# Redesigning a minibinder against an Aphanomyces PX domain protein

The target was a PX domain-containing protein from Aphanomyces, possibly a single domain of it: MTTTTLKRLAVARQTSFSDLSCTIQGTSIRRSRRSFVPFSSTHVVFLLKVTMPSRRSWQLQCTLRDVVQLHRHLAQSTDDAAFIASLAALQCPKRPLFRQTNALVVKSMCCELDHYLTNLLKVCQTFAVSSTVPSAMAVEATMRTFFDPSAAAKPKPAATKS

The starting design was an 87-residue minibinder: MFSKFLTEIKDALEKIVKESKSENVDNSEILEKLKEALKKDGYNLEAIEISDFDDYNDKFGLQIKVIFFDEEDDDYEETYFFFDKEQ

Predicted starting complex, target first:
Amino acid sequence: MTTTTLKRLAVARQTSFSDLSCTIQGTSIRRSRRSFVPFSSTHVVFLLKVTMPSRRSWQLQCTLRDVVQLHRHLAQSTDDAAFIASLAALQCPKRPLFRQTNALVVKSMCCELDHYLTNLLKVCQTFAVSSTVPSAMAVEATMRTFFDPSAAAKPKPAATKS
Amino acid sequence: MFSKFLTEIKDALEKIVKESKSENVDNSEILEKLKEALKKDGYNLEAIEISDFDDYNDKFGLQIKVIFFDEEDDDYEETYFFFDKEQ
Repeated sequence: MTTTTLKRLAVARQTSFSDLSCTIQGTSIRRSRRSFVPFSSTHVVFLLKVTMPSRRSWQLQCTLRDVVQLHRHLAQSTDDAAFIASLAALQCPKRPLFRQTNALVVKSMCCELDHYLTNLLKVCQTFAVSSTVPSAMAVEATMRTFFDPSAAAKPKPAATKS
Repeated sequence: MFSKFLTEIKDALEKIVKESKSENVDNSEILEKLKEALKKDGYNLEAIEISDFDDYNDKFGLQIKVIFFDEEDDDYEETYFFFDKEQ
């Protein structure tokens, strides 16, 4: 293992993960028009824009369930007690009552999600810089699976979740 | 699911919004440009609204609400796009 290899790995982590940002760009609510059915289905998707300052940005879509799973995967990615405590202090968005989604509920959900993802990124980025390499790599890999799926093969589960 | 649809729509609307801001175009003219773009692409547009969106964090400046109807599934999709004040 050479010094150049370790420097290259550290620079790659700083320039790509530490500079990653996310902002919510919108939301879509699919509702059934079938009025005779006492049961109606509602499906909510959030549109995110992920940005690196090196001019690369992309869009991704997620559900609230995807965000909850990310939170759980991060909590399982390392045994670091301080990180787990920092993660637990974040207010992970809870699933709202989708039957009664109106403009105020939608805006509130988007603001809460945007705030959560912003803070989640800060917590994970701070940890990645200040912790041991194995713990930092595990957290970073978990975050990259969610925010940069195009760096790997196209996700198959997207068709199942739609 | 309209995943390809959402990304394409957001990209098209973002282009129109950026051009309109550089030309100091008012919201009613922006709305007509958005309607034309969506109709040109063949979407079944039920409604479109544009409004100022001033969240207390001062992050967003504009909101566009679009309602699409999917005749095949007898479903409609209520979509909200948000645009930063810096756009």

The site centred on a target strand running from Thr23 to Arg31, which paired through its backbone with the binder's third strand. At one end, target Arg30, Arg31 and Arg33 formed a basic patch facing acidic binder residues. On one flank, the binder's first helix lay against target Leu47, Gln59 and Gln61. On the other, binder loops and aromatic side chains met a target helix bearing Val106, Lys107, Cys110 and Asp114.

All structures and binding effects described here came from computational prediction, not from measurements at the bench. Each trial made replacements in the template, meaning the best design so far.

## Trial 1: M1F + L6E + D74E + D75N

The M1F + L6E + D74E + D75N variant, set against the starting template, was predicted to be a far weaker binder. It could not be placed reliably, so only the old contacts offered clues. Binder Leu6 had rested against target Ser28 and Gln61, and binder Asp75 had formed a salt bridge with target Arg30. Adding a charge at the first position and removing one at the second may both have hurt.

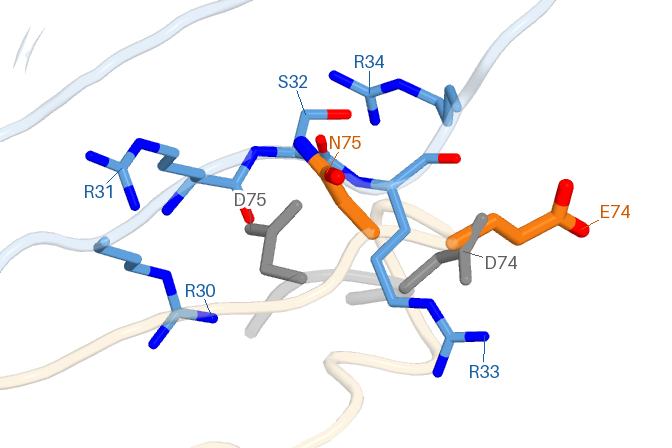
D75N and D74E laid onto the earlier pose near target Arg30 to Arg34, with old side chains gray, new ones orange and target residues blue. Each close-up shows one of several predicted models, with close polar atoms joined by dashes; only those that persist from model to model count as bonds in the text.

## Trial 2: F2Y + K59H + E77H + E78Y

It seemed that F2Y + K59H + E77H + E78Y left predicted affinity much lower, again without a dependable binding geometry. Binder Lys59 had paired with target Asp114, and binder Glu78 with target Arg31. A mostly neutral histidine and a tyrosine would be poor substitutes in those salt bridges, which may explain the decline.

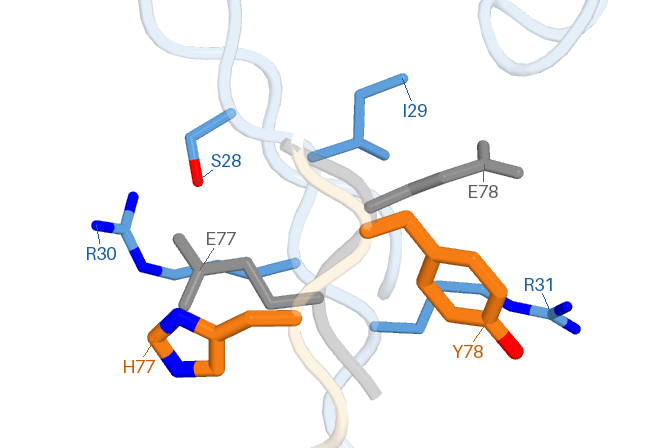
E78Y and E77H beside target Ser28, Ile29, Arg30 and Arg31.

## Trial 3: F53E + D75E

The modelled interface after F53E + D75E was less stable. Binder Phe53 had leaned on target Lys107, whereas glutamate only grazed target Ala103. The longer acid at binder position 75 formed its salt bridge with target Arg33 instead of Arg30. The whole binder shifted, and its Lys59 lost target Asp114, so conserving the charge at position 75 did not preserve the arrangement in this pair.

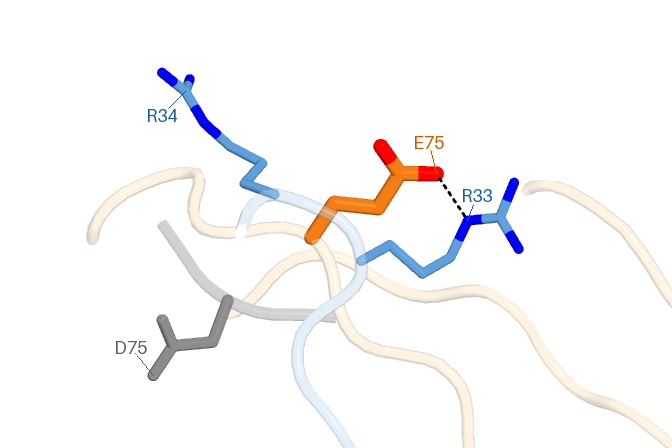
D75E near target Arg33 and Arg34, with the old binder laid onto the new pose.

## Trial 4: L6M + E77R

In the L6M + E77R variant, predicted recognition of the target was better. Glu77, on the binder's pairing strand, had made little contact. Arginine there lay along target Ser28 and Arg30 and hydrogen-bonded to the side chain of Ser28 and the backbones of Ser28 and Thr42. Its reach and hydrogen-bond donors probably suited those oxygen atoms despite the positive charge nearby.

In the binder's first helix, Met6 made no lasting contact where leucine had, and binder Asp70 and Asp73 lost their salt bridges to target Arg30. Both replacements entered the template.

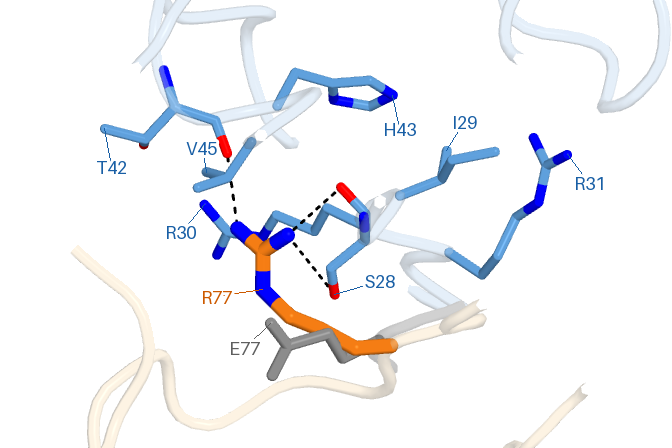
E77R among target Ser28, Arg30, Thr42 and their neighbours.

## Trial 5: K59T + R77V

Set against the new template, K59T + R77V was computed to be a much weaker binder. Threonine in the binder loop gave up lysine's hydrogen bond to target Thr23 and its salt bridge to Asp114. Binder Val77 still touched target Arg30 but could offer no side-chain hydrogen bonds. Either loss of a long, polar side chain could have mattered.

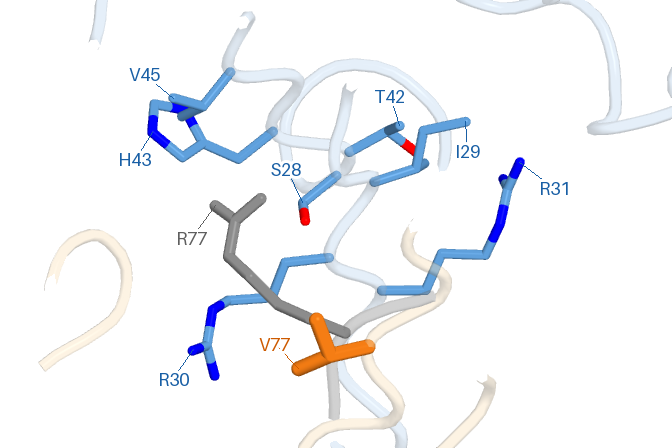
R77V with target Ser28, Arg30, Thr42 and surrounding residues.

## Trial 6: D75R + Y76R + Y80I + F82H

D75R + Y76R + Y80I + F82H appeared to leave expected affinity far lower, and no trustworthy pose emerged. All four replacements lay in the binder's pairing strand. Two put arginines beside the target's basic patch, where repulsion was likely. The others removed the Tyr80 ring from target Thr27 and Ala103, and put a more polar ring where Phe82 had covered target Gly26, Lys107 and Cys110.

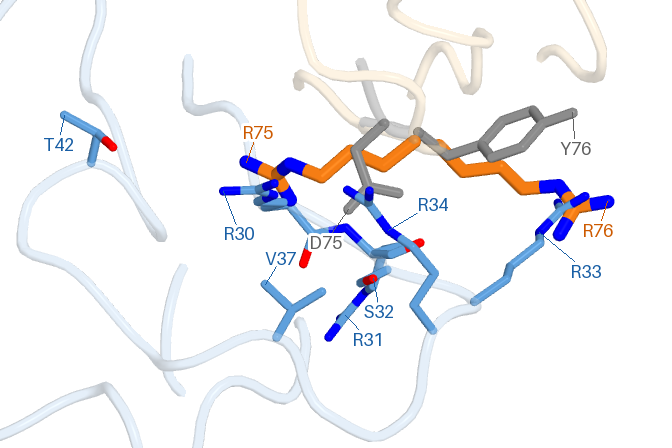
D75R and Y76R laid onto the earlier pose, near target Arg30, Arg31, Arg33 and Arg34.

## Trial 7: F2Y + S3F

After F2Y + S3F, the interface was predicted to be more stable. Binder Phe2 had contacted target Ser28, Val45, Leu47 and Gln61. Tyrosine kept Val45 and Gln61, reached target Thr42, Cys62 and Thr63, and hydrogen-bonded to Asp66, an interaction its hydroxyl was well suited to make. Binder Ser3 had only brushed target Gln61, whereas phenylalanine covered target Thr42 and Val45 and made a backbone hydrogen bond to Gln61.

Binder Phe5 and Met6 also settled onto the target, suggesting a better-seated amino terminus. Both replacements were carried forward, although F2Y had also been part of the unsuccessful trial 2.

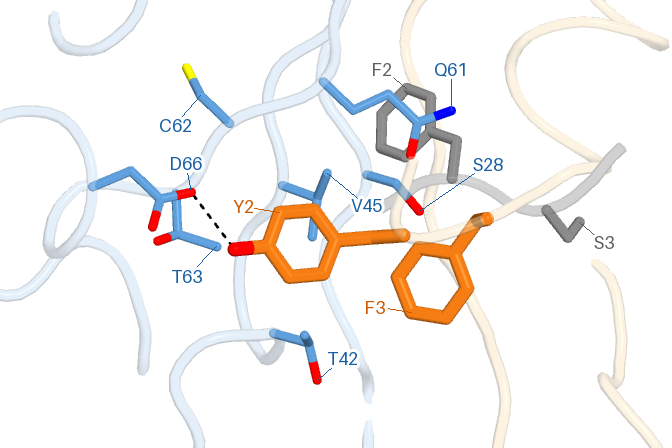
F2Y and S3F beside target Thr42, Val45, Gln61 and Asp66.

## Trial 8: F60W + D73E

In the F60W + D73E variant, computed recognition was much poorer, and the binder's placement became uncertain. Binder Phe60 had only skimmed target Ile24 and Gln25, and binder Asp73 had scarcely reached target Arg30. These marginal contacts did not explain so large a decline.

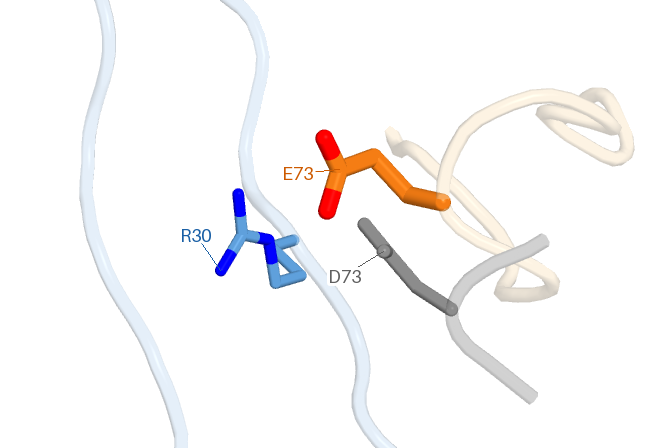
D73E next to target Arg30.

## Trial 9: F5S + Y56E

The F5S + Y56E variant was modelled as a far weaker binder than the template. Binder Phe5 had rested on target Ser28, and binder Tyr56 on Lys107 and Cys111 of the target helix. Neither new side chain held a contact, and binder Tyr2 lost part of its grip. A new salt bridge from binder Asp58 to target Lys107 apparently could not make up for the lost aromatic packing.

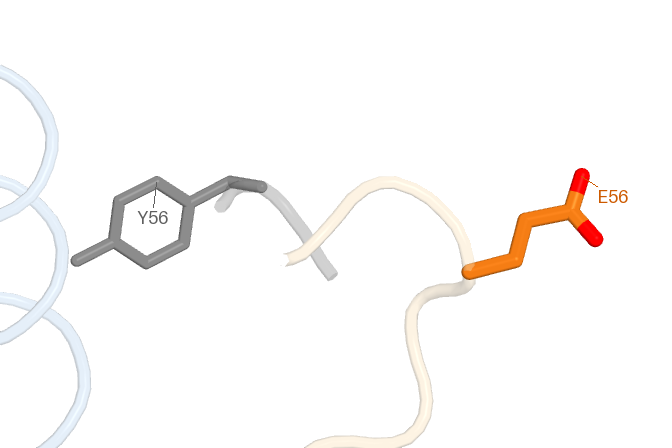
Y56E, with the old binder laid onto the new pose and no target residue near enough to draw.

## Trial 10: Q63M + D75S

It seemed from the prediction that Q63M + D75S left affinity lower. Met63, on the binder's second strand, packed against target Ala103 and Lys107, where glutamine had hardly made contact. Binder Ser75, however, lost aspartate's salt bridge to target Arg30 and hydrogen bond to Ser32, while binder Tyr2 and Phe3 left target Thr42. Those losses presumably outweighed the added packing.

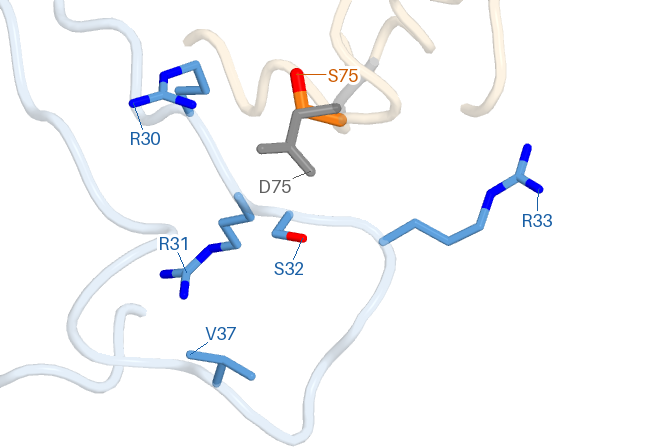
D75S near target Arg30, Ser32 and Arg33.

## Trial 11: K59P + T79N

The interface after K59P + T79N was expected to be less stable. Proline removed the binder loop's salt bridge to target Asp114 and may also have constrained its backbone. Binder Asn79 kept threonine's hydrogen bond to target Ser28 but not its packing. Farther away, binder Tyr2 lost contact with target Thr42 and Cys62.

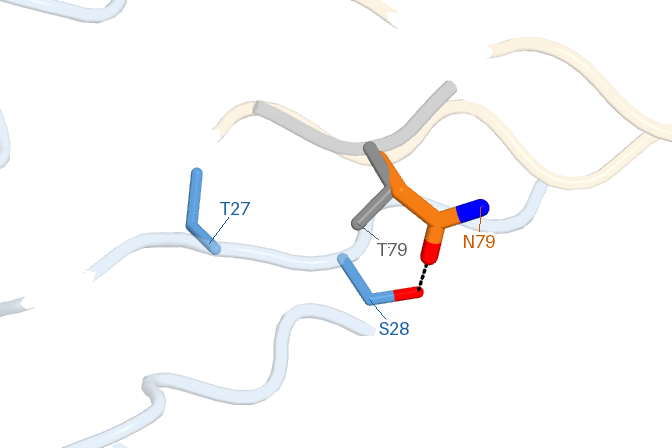
T79N opposite target Thr27 and Ser28.

## Trial 12: K10Y + D58T + Y76F + T79N

In the K10Y + D58T + Y76F + T79N variant, modelled recognition was better. Binder Tyr10 lay against target Gln25 and Leu47 as lysine had, without the hydrogen bond to Gln25. Binder Phe76 kept its backbone pairing with target Arg31 and its packing against Arg33, though it no longer packed against Arg31. Binder Asn79 this time preserved both interactions with target Ser28, and binder position 58 stayed out of contact.

These local changes did little to explain the gain. It may have come from new packing elsewhere, of binder Met6 against target Phe46 and binder Phe53 against target Ala103 and Leu104. All four replacements joined the template.

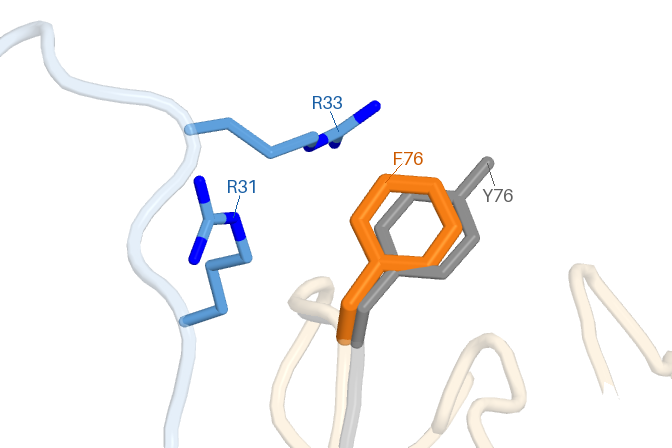
Y76F beside target Arg31 and Arg33.

## Trial 13: M6I + K59R

Compared with this template, M6I + K59R was predicted to bind more weakly. Binder Met6 had by now spread across the target sheet. Isoleucine kept target Ser28, Val45 and Leu47 but lost Thr27, Phe46 and Gln61, perhaps because a branched chain could not reach as far. Binder Arg59 retained the salt bridge to target Asp114 but lost the hydrogen bond to Thr23.

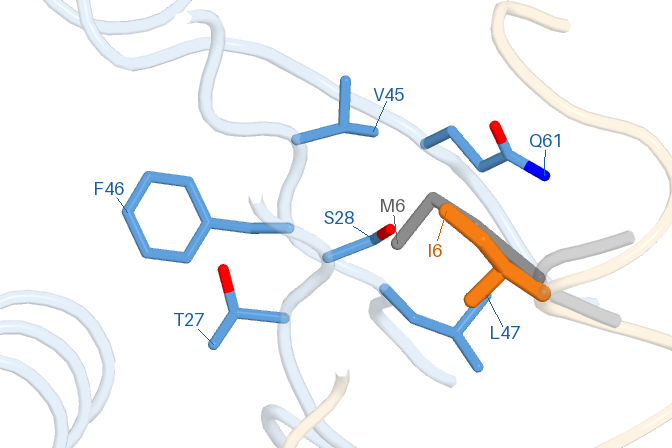
M6I against target Thr27, Ser28, Val45, Phe46, Leu47 and Gln61.

## Trial 14: F53Y + F60R + F69Q + Y80M

F53Y + F60R + F69Q + Y80M seemed to leave computed affinity lower. Binder Phe53 and Phe60 had both packed against the target helix, and their more polar successors disengaged. Binder Gln69 only grazed target Arg33, where phenylalanine had rested. Binder Met80 kept the backbone pairing but lost tyrosine's packing with target Thr27, Ile29 and Val106. The shared loss of ring contacts was a likely cause.

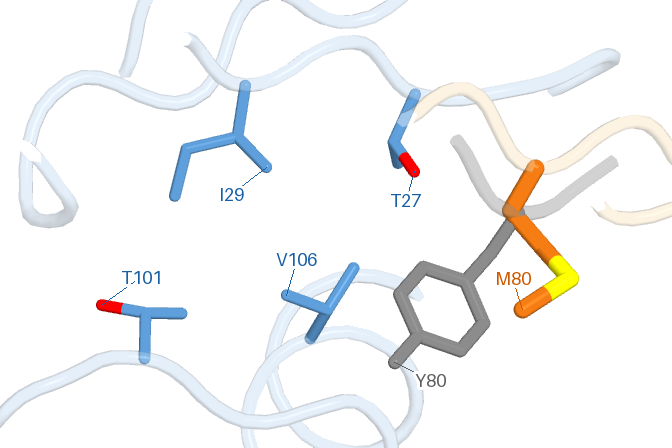
Y80M near target Thr27, Ile29, Thr101 and Val106.

## Trial 15: D11P + D73Y + D75S + Y80F

After D11P + D73Y + D75S + Y80F, the predicted interface was far less stable. Binder Pro11 lost aspartate's hydrogen bond to target Gln59 and may have distorted the first helix. Binder Tyr73 and Ser75 both touched target Arg30, but without the earlier backbone hydrogen bond and salt bridge, respectively. Binder Phe80 reproduced tyrosine's contacts, making it the least obvious culprit.

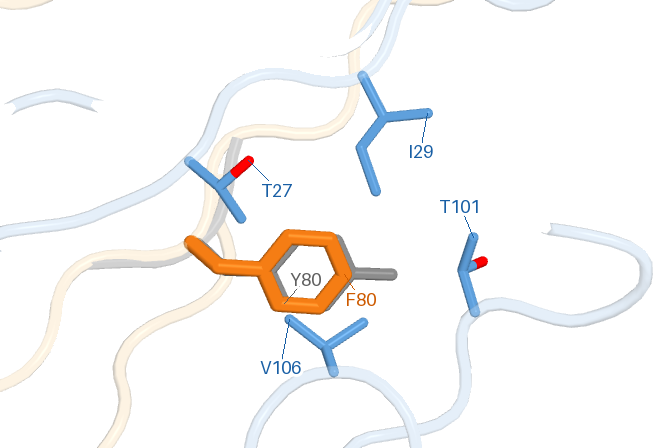
Y80F beside target Thr27, Ile29, Thr101 and Val106.

## Trial 16: T7F + Y10F + F69Y + F82M

In the T7F + Y10F + F69Y + F82M variant, recognition was computed to be poorer. Binder Phe7 extended threonine's contact with target Gln59 to Leu47, Leu60 and Gln61, but binder Phe10 lost target Leu47 and binder Tyr69 left target Arg33. Binder Met82 kept the strand pairing and target Cys110 while losing Gly26, Val106 and Lys107. Binder Tyr2 also loosened, so the gains may simply have been outweighed.

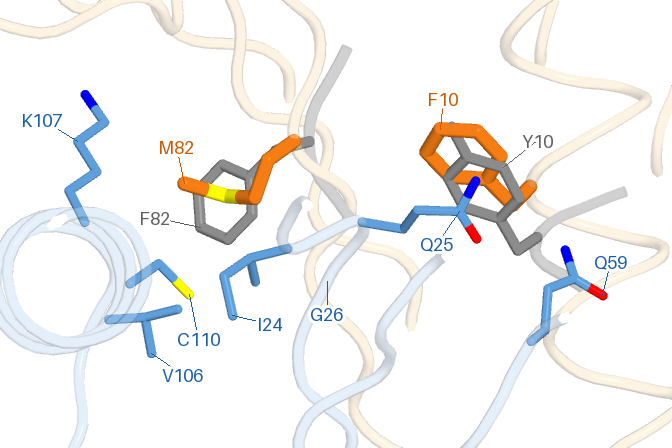
F82M and Y10F with target Gln25, Gly26, Val106, Lys107 and Cys110.

## The final design

The best design was the template from trial 12, carrying F2Y + S3F + L6M + K10Y + D58T + Y76F + E77R + T79N. It was predicted to bind far better than the starting design, with a confidently modelled interface.

Its sequence was: MYFKFMTEIYDALEKIVKESKSENVDNSEILEKLKEALKKDGYNLEAIEISDFDDYNTKFGLQIKVIFFDEEDDDFRENYFFFDKEQ

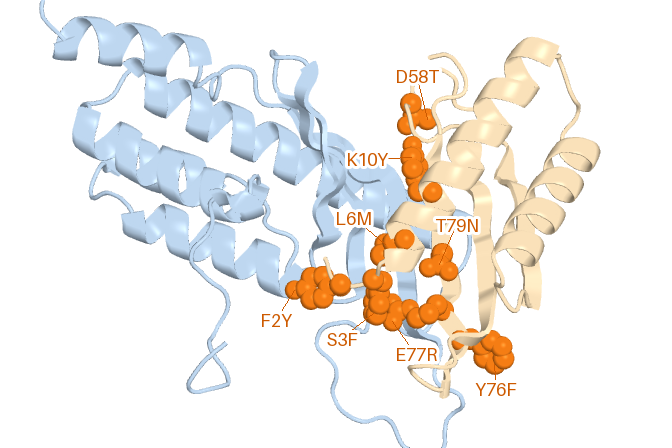
The final complex, with the target pale blue, the binder pale orange and side chains that differ from the start as orange spheres.

## What the target wanted from a binder

The predictions favored a strand pairing through binder positions 76, 78, 80 and 82 with target Arg31, Ile29, Thr27 and Gln25. Along it, they favored the acids Asp75 and Glu78 facing the target's arginines, Arg77 donating hydrogen bonds to target Ser28 and Thr42, and aromatic rings at 76, 80 and 82.

Over the target sheet, the preferred binder residues were aromatic Tyr2 and Phe3 and flexible Met6. Against the target helix they were nonpolar Phe53 and Phe60, with binder Lys59 reaching both target Thr23 and Asp114.

Variants that replaced binder Asp75 or Lys59, even conservatively, fared worse, as did those that traded packed rings for polar side chains or put proline in the first helix. Every trial combined replacements, so these preferences for individual positions remained inferences.